# Editing a minibinder against a VWFA domain

The surface this binder covers has two adjoining parts: a beta strand with backbone available for hydrogen bonding, and a helical patch where leucine and alanine sit among charged lysines and glutamates. It belongs to a VWFA domain-containing protein, and the binder is a 92-residue minibinder. All the structures and outcomes described here are predictions from a model, and none was checked in the laboratory.

Target sequence: MGMPMLDLTKALELNLEKAQIFTPITMAVKLAVDKSGSMDDEFRCGWVQDTLDLFLAAAMKFDDDGKMEIGFFNTSFKRTPDMTVADAHTYIRKHGISAGGGTNFADAIKSLKGSNKGGFFSFGKKQTPTYLALITDGANNDQYEFEAQLDSLENTFVQIVAIGNGVDKRYLDRVAAQYDTVEVLYIPNPKAVDQNKFYELLLNEEFKAFATK

Starting binder sequence: SRNMEIVASIGNNILLLAEGKDENGEPARYLVMLRLEDGTYYVEDILMEEDGVFRPLSDDLKRRFAEDFARDLQAYLDEEGIDITVKVELLQ

A model of the two together, with the target as the first chain:
């Protein structure tokens, strides 16, 4: 897994072509990563870093400034420095991120929603299309507040990446059905999905509809 | 069954880990991409494991193994009484 960034960029480009997405995409890419206690193995084995690199390549392709807004959550969300290509393969180690605590989703959405690409004074201007990935291995405890944050989103596609068998699939399926711009990728066995196949799954018809509207 | 395992899914798309045989009849594992639409499973892609990594097959092998997979899945669904058709619709 841990592909060089050039190879990730090529994989993304091949999968865009495979999905027949030929229109240039301009879109902010933002990432919230679960760091609750159950995520310890994913941090230690390098899976989290590899996933960060995967989304960074998407940010480099879609976002004008090549930066990815990112943070980590357990019961609350901690925003961390924007990730750039200089952080490839090394972000988790550089910032000393470690697992612990419980699981709430709402603060991550609240902290990452919106984009300021419309200039310093954005009176009545449309928000830049935003792709917000939320990676989790468990059930959240703040369902009401999480849904309130989802209700407040504008021009945002939320991709939940639910790994392992500890997620609340029934709840997440209901959320995806309730919100047209929320999609859930379930990966019960993350070791079986390489980064190239990951892009193929993420570049689905719902994403295409959002990104090319 | 332990011969097939859902390893990822998103919307109507399912990624299966399946056990089978390679062109020499030796045990092999595959990743199979399925899409469920209007009562039909479409086999869209199939990759074979080599040295712990799932890699694309040649076009000829991909079609052959996708057709073998679809036939076997159809037989399984028919025996279980599940009214779903399986077709091959390989993506480029």
């Amino acid at each position: 897994m841990g592909m060089p960034m050039l190879d990730l960029t090529k994989a993304l480009e091949l999968n865009l072509e495979k999905a027949q997405i030929f229109t240039p995409i301009t879109m902010a890419v933002k990432l919230a990563v679960d760091k609750s206690g159950s995520m310890d193995d994913e941090f230690r084995c390098g899976w989290v870093q590899d996933t960060l690199d995967l989304f960074l390549a998407a940010a480099m392709k879609f976002d004008d400034d090549g930066k990815m807004e990112i943070g980590f959550f357990n019961t609350s969300f901690k925003r961390t420095p924007d990730m750039t290509v200089a952080d490839a393969h090394t972000y988790i180690r550089k910032h000393g991120i470690s697992a612990g605590g419980g699981t709430n989703f709402a603060d991550a959405i609240k902290s990452l929603k919106g984009s300021n690409k419309g200039g310093f004074f954005s009176f009545g201007k449309k928000q830049t299309p935003t792709y917000l990935a939320l990676i989790t291995d468990g059930a959240n405890n703040d369902q009401y507040e999480f849904e309130a944050q989802l209700d407040s989103l504008e021009n945002t596609f939320v991709q939940i990446v639910a790994i392992g068998n500890g997620v609340d699939k029934r709840y997440l399926d209901r959320v995806a059905a309730q919100y047209d711009t929320v999609e859930v990728l379930y990966i019960p066995n993350p070791k079986a999905v390489d980064q190239n196949k990951f892009y193929e799954l993420l570049l689905n018809e719902e994403f295409k509809a959002f990104a090319t509207k | 069954s332990r011969n097939m395992e859902i390893v990822a899914s998103i919307g109507n798309n399912i990624l299966l880990l399946a056990e089978g045989k390679d062109e020499n009849g030796e045990p092999a594992r595959y990743l199979v991409m399925l899409r469920l639409e209007d009562g039909t499973y479409y086999v869209e892609d199939i990759l074979m494991e080599e040295d712990g990594v799932f890699r694309p097959l040649s076009d000829d092998l991909k079609r052959r193994f996708a057709e073998d997979f679809a036939r076997d899945l159809q037989a399984y669904l028919d025996e279980e009484g599940i009214d779903i058709t399986v077709k091959v619709e390989l993506l480029q």

In the starting model, the binder's first strand lay along the target strand that runs from E183 to I187. Binder V7 touched target N189 and A192, binder A8 rested on target I187, and binder S9 and I10 continued the contact along the strand. From the next strands of the binder, L15, M33 and D45 reached the target's helices around K18, K197, E200 and L201.

Each variant carried a single edit and was compared with the reference, meaning the best design up to that point. The starting design was the first reference.

## I to A at position 10

Binder I10, in the first strand, packed against target E183, V184, L185 and N204. Cutting it back to alanine was predicted to diminish binding, and the edit was dropped.

The variant could not be placed reliably on the target, so there were no new contacts to read. Alanine keeps only a methyl group, and it probably could not fill the space that isoleucine had occupied beside target L185.

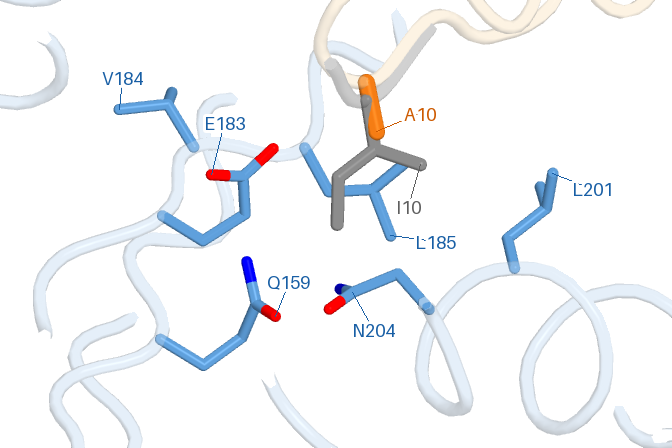
I to A at binder position 10, with the old side chain in gray, the new one in orange, and target Q159, E183, V184, L185, L201 and N204 in blue. In every panel, a dashed line is a polar contact in that particular model; only those that persist from model to model count as bonds in the text.

## I to W at position 10

The same isoleucine, with its contacts to target E183 through L185 and N204, was next exchanged for tryptophan. This variant scored below the reference, so I10 stayed.

No dependable bound arrangement emerged. Tryptophan offers more hydrophobic surface, but its rings are broad and rigid. Together with the alanine result, this suggested that the site cares about size and shape as well as hydrophobicity.

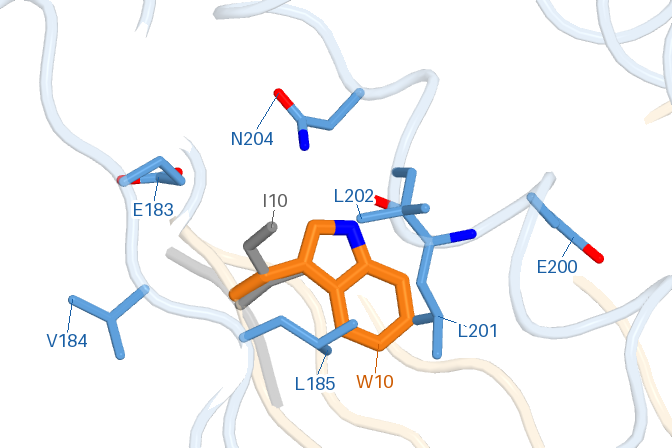
I to W at binder position 10, laid onto the reference pose, with target residues including E183, L185, L201 and N204.

## M to F at position 33

Binder M33 extended from the third strand to lie against E200 and L201 on a target helix. Phenylalanine in its place was disfavored by the calculation and was not kept.

The binder's position became uncertain. A plausible reading is that methionine can bend to follow the surface of the helix, whereas a flat aromatic ring has fewer ways to fit.

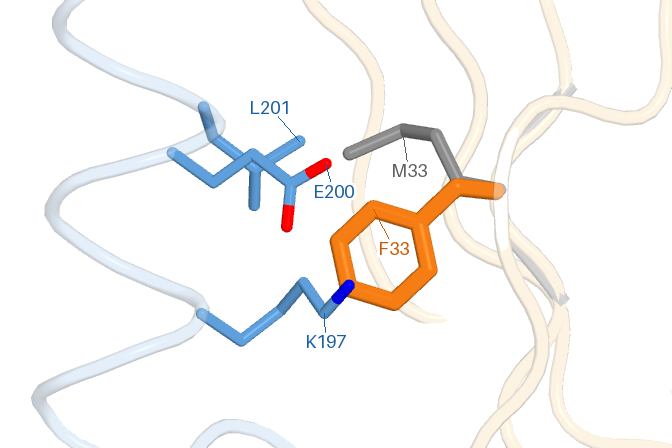
M to F at binder position 33, superimposed on the reference pose, beside target K197, E200 and L201.

## S to M at position 9

The backbone of binder S9 formed a hydrogen bond with the backbone of target Y186, the kind of link that joins neighboring beta strands. Replacing the serine with methionine was predicted to be damaging, and the reference was unchanged.

The model gave no trustworthy complex. Methionine has the same backbone groups as serine, so that bond alone did not explain the result. The longer side chain may have been hard to accommodate, or the serine hydroxyl may have had a role of its own.

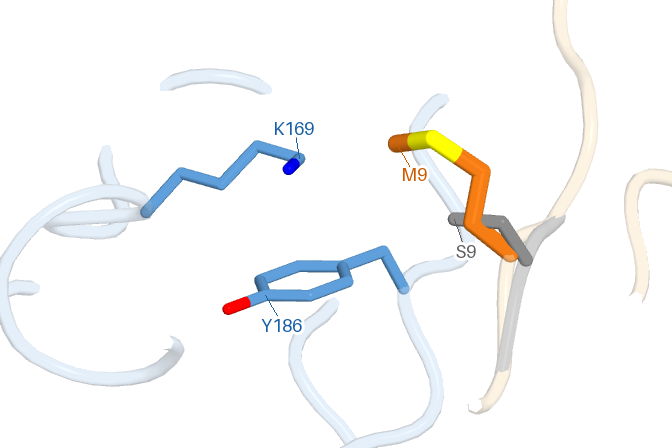
S to M at binder position 9, shown with target K169 and Y186.

## G to D at position 11

Binder G11, in the loop after the first strand, only grazed target E183 and V184. An edit to aspartate was expected to reduce affinity, and glycine was retained.

The variant lacked a well-defined docking position. Aspartate could have brought a negative charge too near target E183, or strained a turn that relied on glycine's flexible backbone. This variant could not separate the two possibilities.

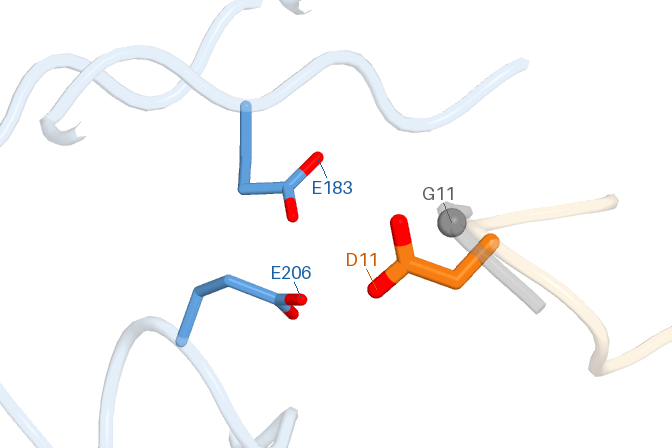
G to D at binder position 11, shown with target E183 and E206.

## D to A at position 45

On the binder's fourth strand, D45 formed salt bridges with target K18 and K197 while also sitting near the like charge of target E200. Alanine, which removes both the attraction and the repulsion, scored below the reference. D45 stayed.

The modelled complex was too uncertain to interpret. The pull of the lysines had probably been worth more than the cost of being close to the glutamate.

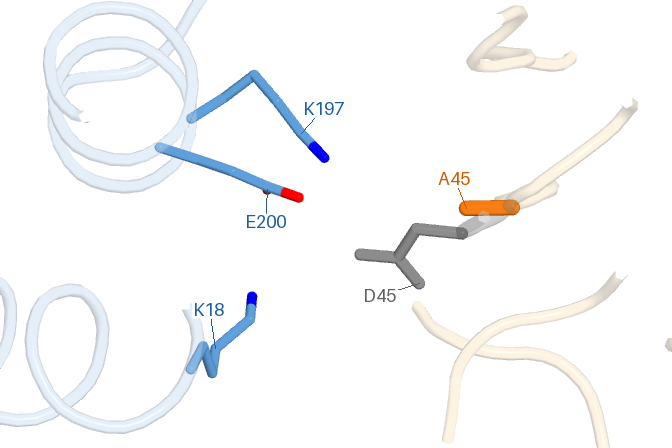
D to A at binder position 45, with target K18, K197 and E200.

## E to R at position 44

Binder E44, also in the fourth strand, had no lasting contact with the target. Reversing its charge with arginine was predicted to boost binding, and this variant became the reference.

R44 made no consistent target contact in this model either, but the interface shifted elsewhere. Binder L15 gained packing against target L201, binder R35 formed a salt bridge with target E206, and binder A8 lost its contact with target I187. The benefit therefore seemed indirect. One possibility is that a less negative binder sheet sat more comfortably near the target's acidic E200, E205 and E206.

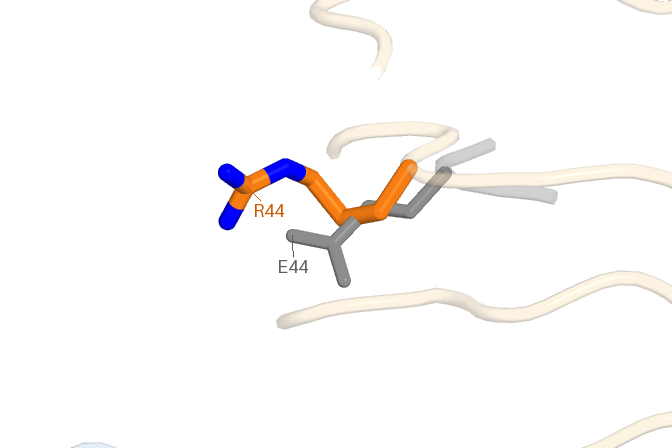
E to R at binder position 44, with no target residue near enough to be drawn.

## S to A at position 9

With R44 now carried forward, binder S9 still shared its backbone hydrogen bond with target Y186. Changing it to alanine was predicted to diminish binding sharply, and the edit was set aside.

No reliable placement was found. Because alanine is smaller than serine, crowding could not account for both this result and the methionine one. Both edits removed the hydroxyl, which pointed to that group as a likely contributor.

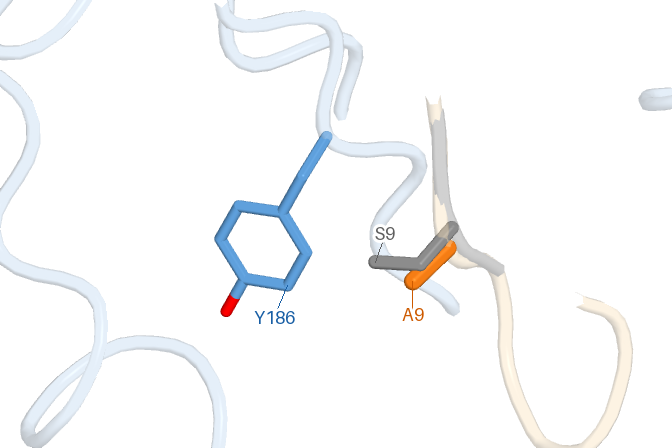
S to A at binder position 9, overlaid on the reference pose, next to target Y186.

## I to R at position 6

Binder I6, early in the first strand, made only glancing contact with target P188. The arginine variant scored far below the reference and was discarded.

It had no convincing bound structure, and the loss of so light a contact did not explain so large an effect. Isoleucine is well suited to beta strands, so it may have been supporting the binder's own fold and keeping this strand in shape.

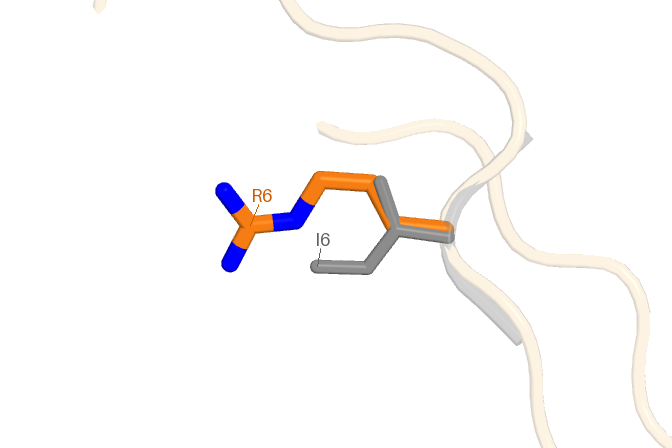
I to R at binder position 6, laid onto the reference pose, with no target residue close enough to show.

## K to R at position 62

K62 sat in the binder's first helix and did not steadily touch the target. Arginine preserved its positive charge while giving the side chain a broader tip. The edit was disfavored by the calculation, so lysine remained.

The model could not settle on how this variant bound, and the contacts offered no explanation. Even a conservative exchange outside the main interface can shift a prediction.

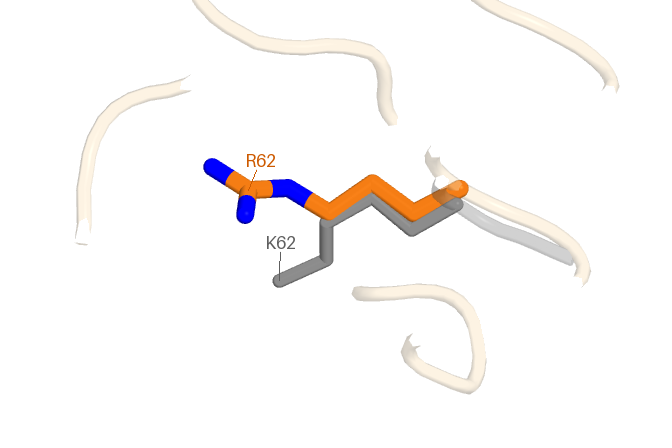
K to R at binder position 62, with no target residue within drawing range.

## N to E at position 3

Binder N3 lay in a loop near the start of the chain, without any persistent target contact. Glutamate was predicted to be tolerated, scoring about level with the reference, and was not carried forward.

E3 did not engage the target either. The position was probably exposed to solvent, where an added charge made little difference.

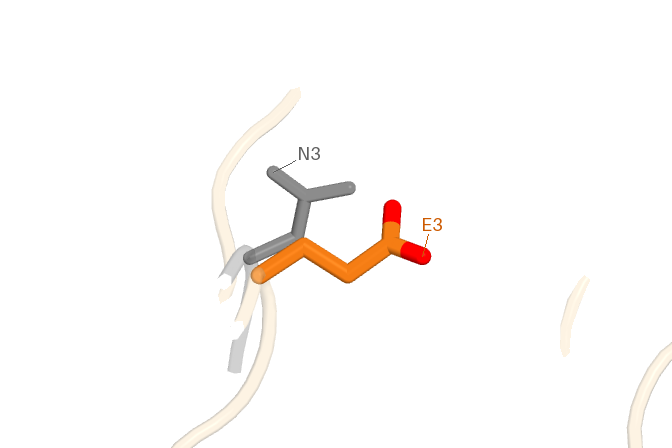
N to E at binder position 3, with no target residue near enough to appear.

## I to E at position 10

In the current reference, binder I10 nestled against target E183, L185 and L201. Substituting glutamate was expected to reduce affinity greatly, and isoleucine was kept.

The variant had no dependable pose. A carboxylate would likely be costly to bury against leucines, and target E183 could repel it. Smaller, larger and charged replacements had now all scored below isoleucine, consistent with a closely fitting hydrophobic site.

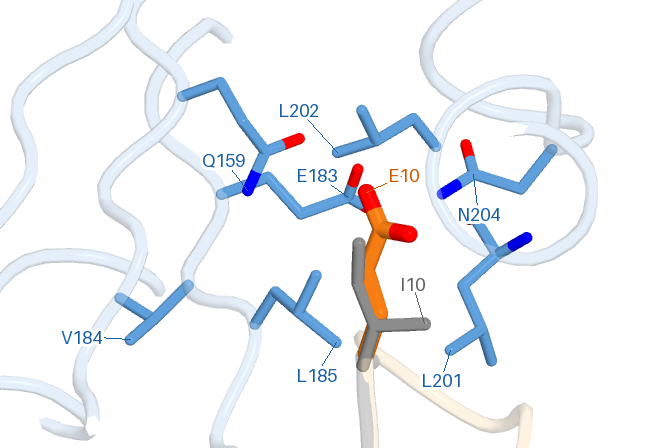
I to E at binder position 10, superimposed on the reference pose, with target residues including Q159, E183, L185 and L201.

## S to T at position 9

Binder S9, the backbone partner of target Y186, was changed to threonine, which carries both a hydroxyl and a methyl group. Predicted binding was essentially unchanged, and the reference kept its serine.

T9 preserved the backbone hydrogen bond to Y186. Elsewhere, target K197 gained a salt bridge with binder D45, a pairing seen earlier in the starting design, and packing from binder L47, though these brought no net advantage. The result supported the idea that a small side chain with a hydroxyl suits this position.

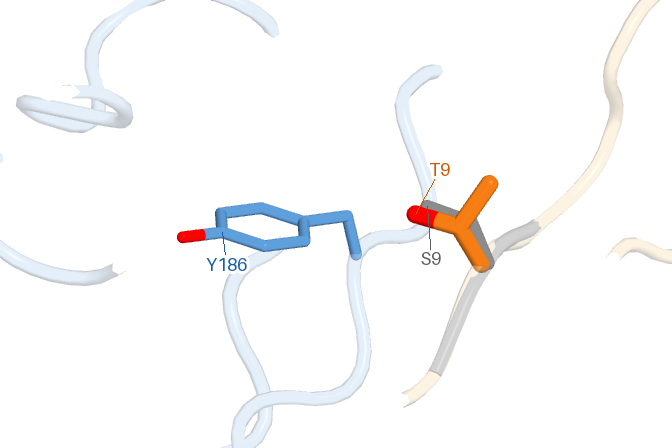
S to T at binder position 9, beside target Y186.

## S to V at position 9

Valine, a branched residue common in beta strands, was next put in place of binder S9 opposite target Y186. It was strongly disfavored by the calculation and was not adopted.

Its position on the target was unresolved, but the comparison with threonine was informative. The two have nearly the same shape, with a methyl in valine where threonine has its hydroxyl. Their different outcomes implicated the hydroxyl, although the contacts showed no target partner for it.

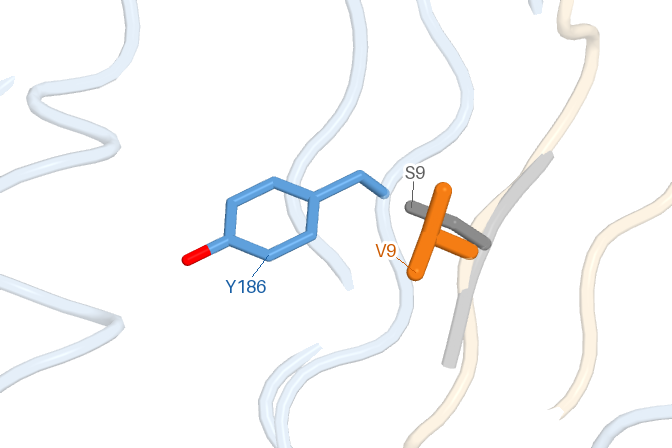
S to V at binder position 9, laid onto the reference pose, with target Y186.

## L to V at position 15

From the binder's second strand, L15 pressed against target K197 and L201. Shortening it to valine was predicted to be severely damaging, so leucine stayed.

No credible complex was obtained. Valine is still hydrophobic, but it branches closer to the backbone. It probably lacked the reach to meet L201 and the hydrocarbon stem of K197.

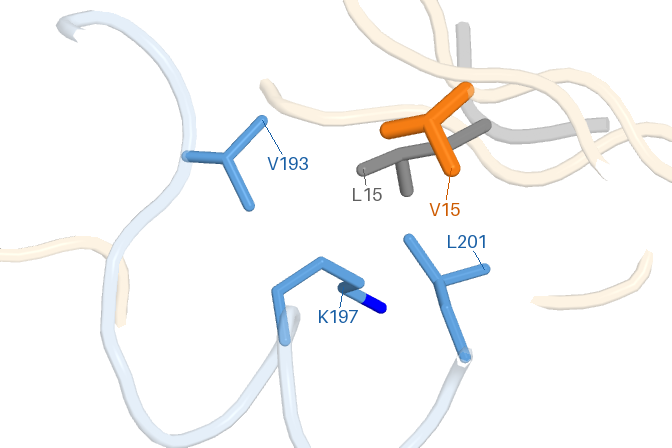
L to V at binder position 15, with target V193, K197 and L201.

## S to I at position 9

Another variant replaced binder S9, hydrogen-bonded through its backbone to target Y186, with isoleucine. It scored far below the reference and was left behind.

The binding geometry was again uncertain. Like valine, isoleucine favors strands and has no polar group in its side chain. A preference for strand structure apparently could not make up for the missing hydroxyl.

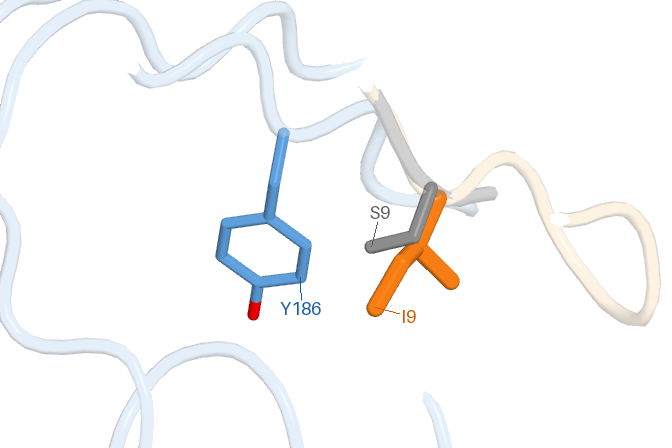
S to I at binder position 9, overlaid on the reference pose, near target Y186.

## S to W at position 9

Tryptophan at binder position 9 placed a large aromatic side chain where serine had paired with the backbone of target Y186. This edit was predicted to diminish binding substantially, and serine was retained.

With no reliable pose, there was no evidence of the new ring stacking on the tyrosine. Bulk may have added to the problem, but the feature shared by every disfavored residue here was the absence of a hydroxyl.

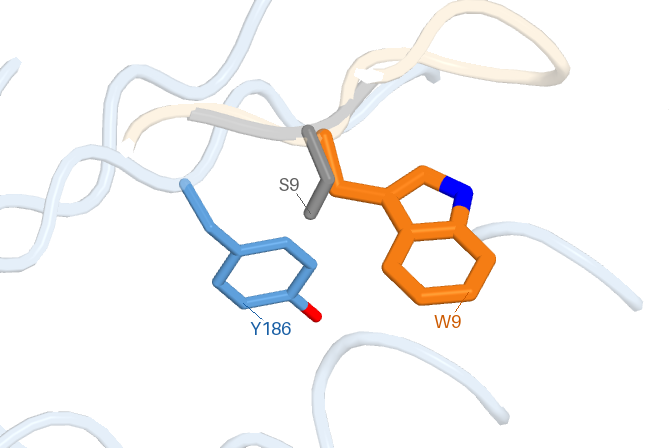
S to W at binder position 9, superimposed on the reference pose, alongside target Y186.

## L to D at position 47

Binder L47, on the fourth strand, only brushed target K197. Replacing it with aspartate was expected to enhance affinity by a wide margin, and the variant became the reference.

D47 formed a salt bridge with target K197. Binder D45 also gained a salt bridge to that lysine and packed against target E200. There were possible costs, since D47 lay near the negative E200 and binder K62 came close to the positive target K18. Most likely, trading a marginal hydrophobic contact for an acidic cluster around K197 outweighed those repulsions.

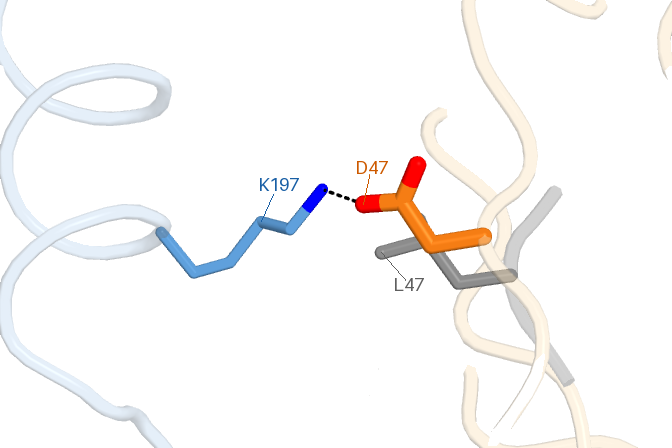
L to D at binder position 47, shown with target K197.

## The design with E to R at position 44 and L to D at position 47

The best design of the series combined these two edits. It scored far above the starting design, and its interface was predicted with confidence.

Final binder sequence: SRNMEIVASIGNNILLLAEGKDENGEPARYLVMLRLEDGTYYVRDIDMEEDGVFRPLSDDLKRRFAEDFARDLQAYLDEEGIDITVKVELLQ

In this model, binder R44 did reach the target, forming a salt bridge with E205, while binder R35 paired with both E205 and E206. Binder V7 rested on target A192, binder A8 on target L201, and binder L91 on target K18. The backbone link between binder S9 and target Y186 remained in place.

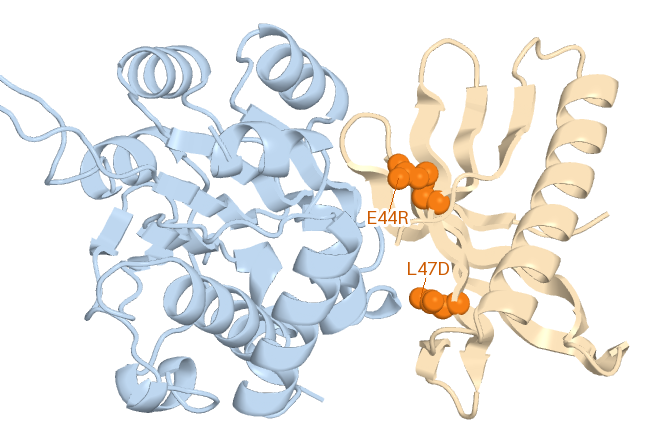
The whole final complex, with the target in pale blue, the binder in pale orange, and the side chains that differ from the start, R44 and D47, as orange spheres.

## What this target wants from a binder

The predictions favored a binder strand paired with the target backbone at Y186, with serine or threonine at binder position 9. Beside it, they favored hydrophobic side chains fitted around target L185 and L201: isoleucine at binder position 10, leucine at 15 and flexible methionine at 33.

Around that center, the calculation preferred complementary charges. Aspartates at binder positions 45 and 47 met target K197, with D45 also reaching K18. Arginines at binder positions 35 and 44 faced the acidic patch of target E205 and E206, although position 35 was never varied.

The edits to avoid, by these predictions, were removing the hydroxyl at binder position 9, putting a tiny, bulky or acidic residue at 10, shortening 15, placing phenylalanine at 33 and removing the charge at 45. Binder I6, G11 and K62 were also preferred over the replacements tried, so having little contact with the target did not make a position safe to change.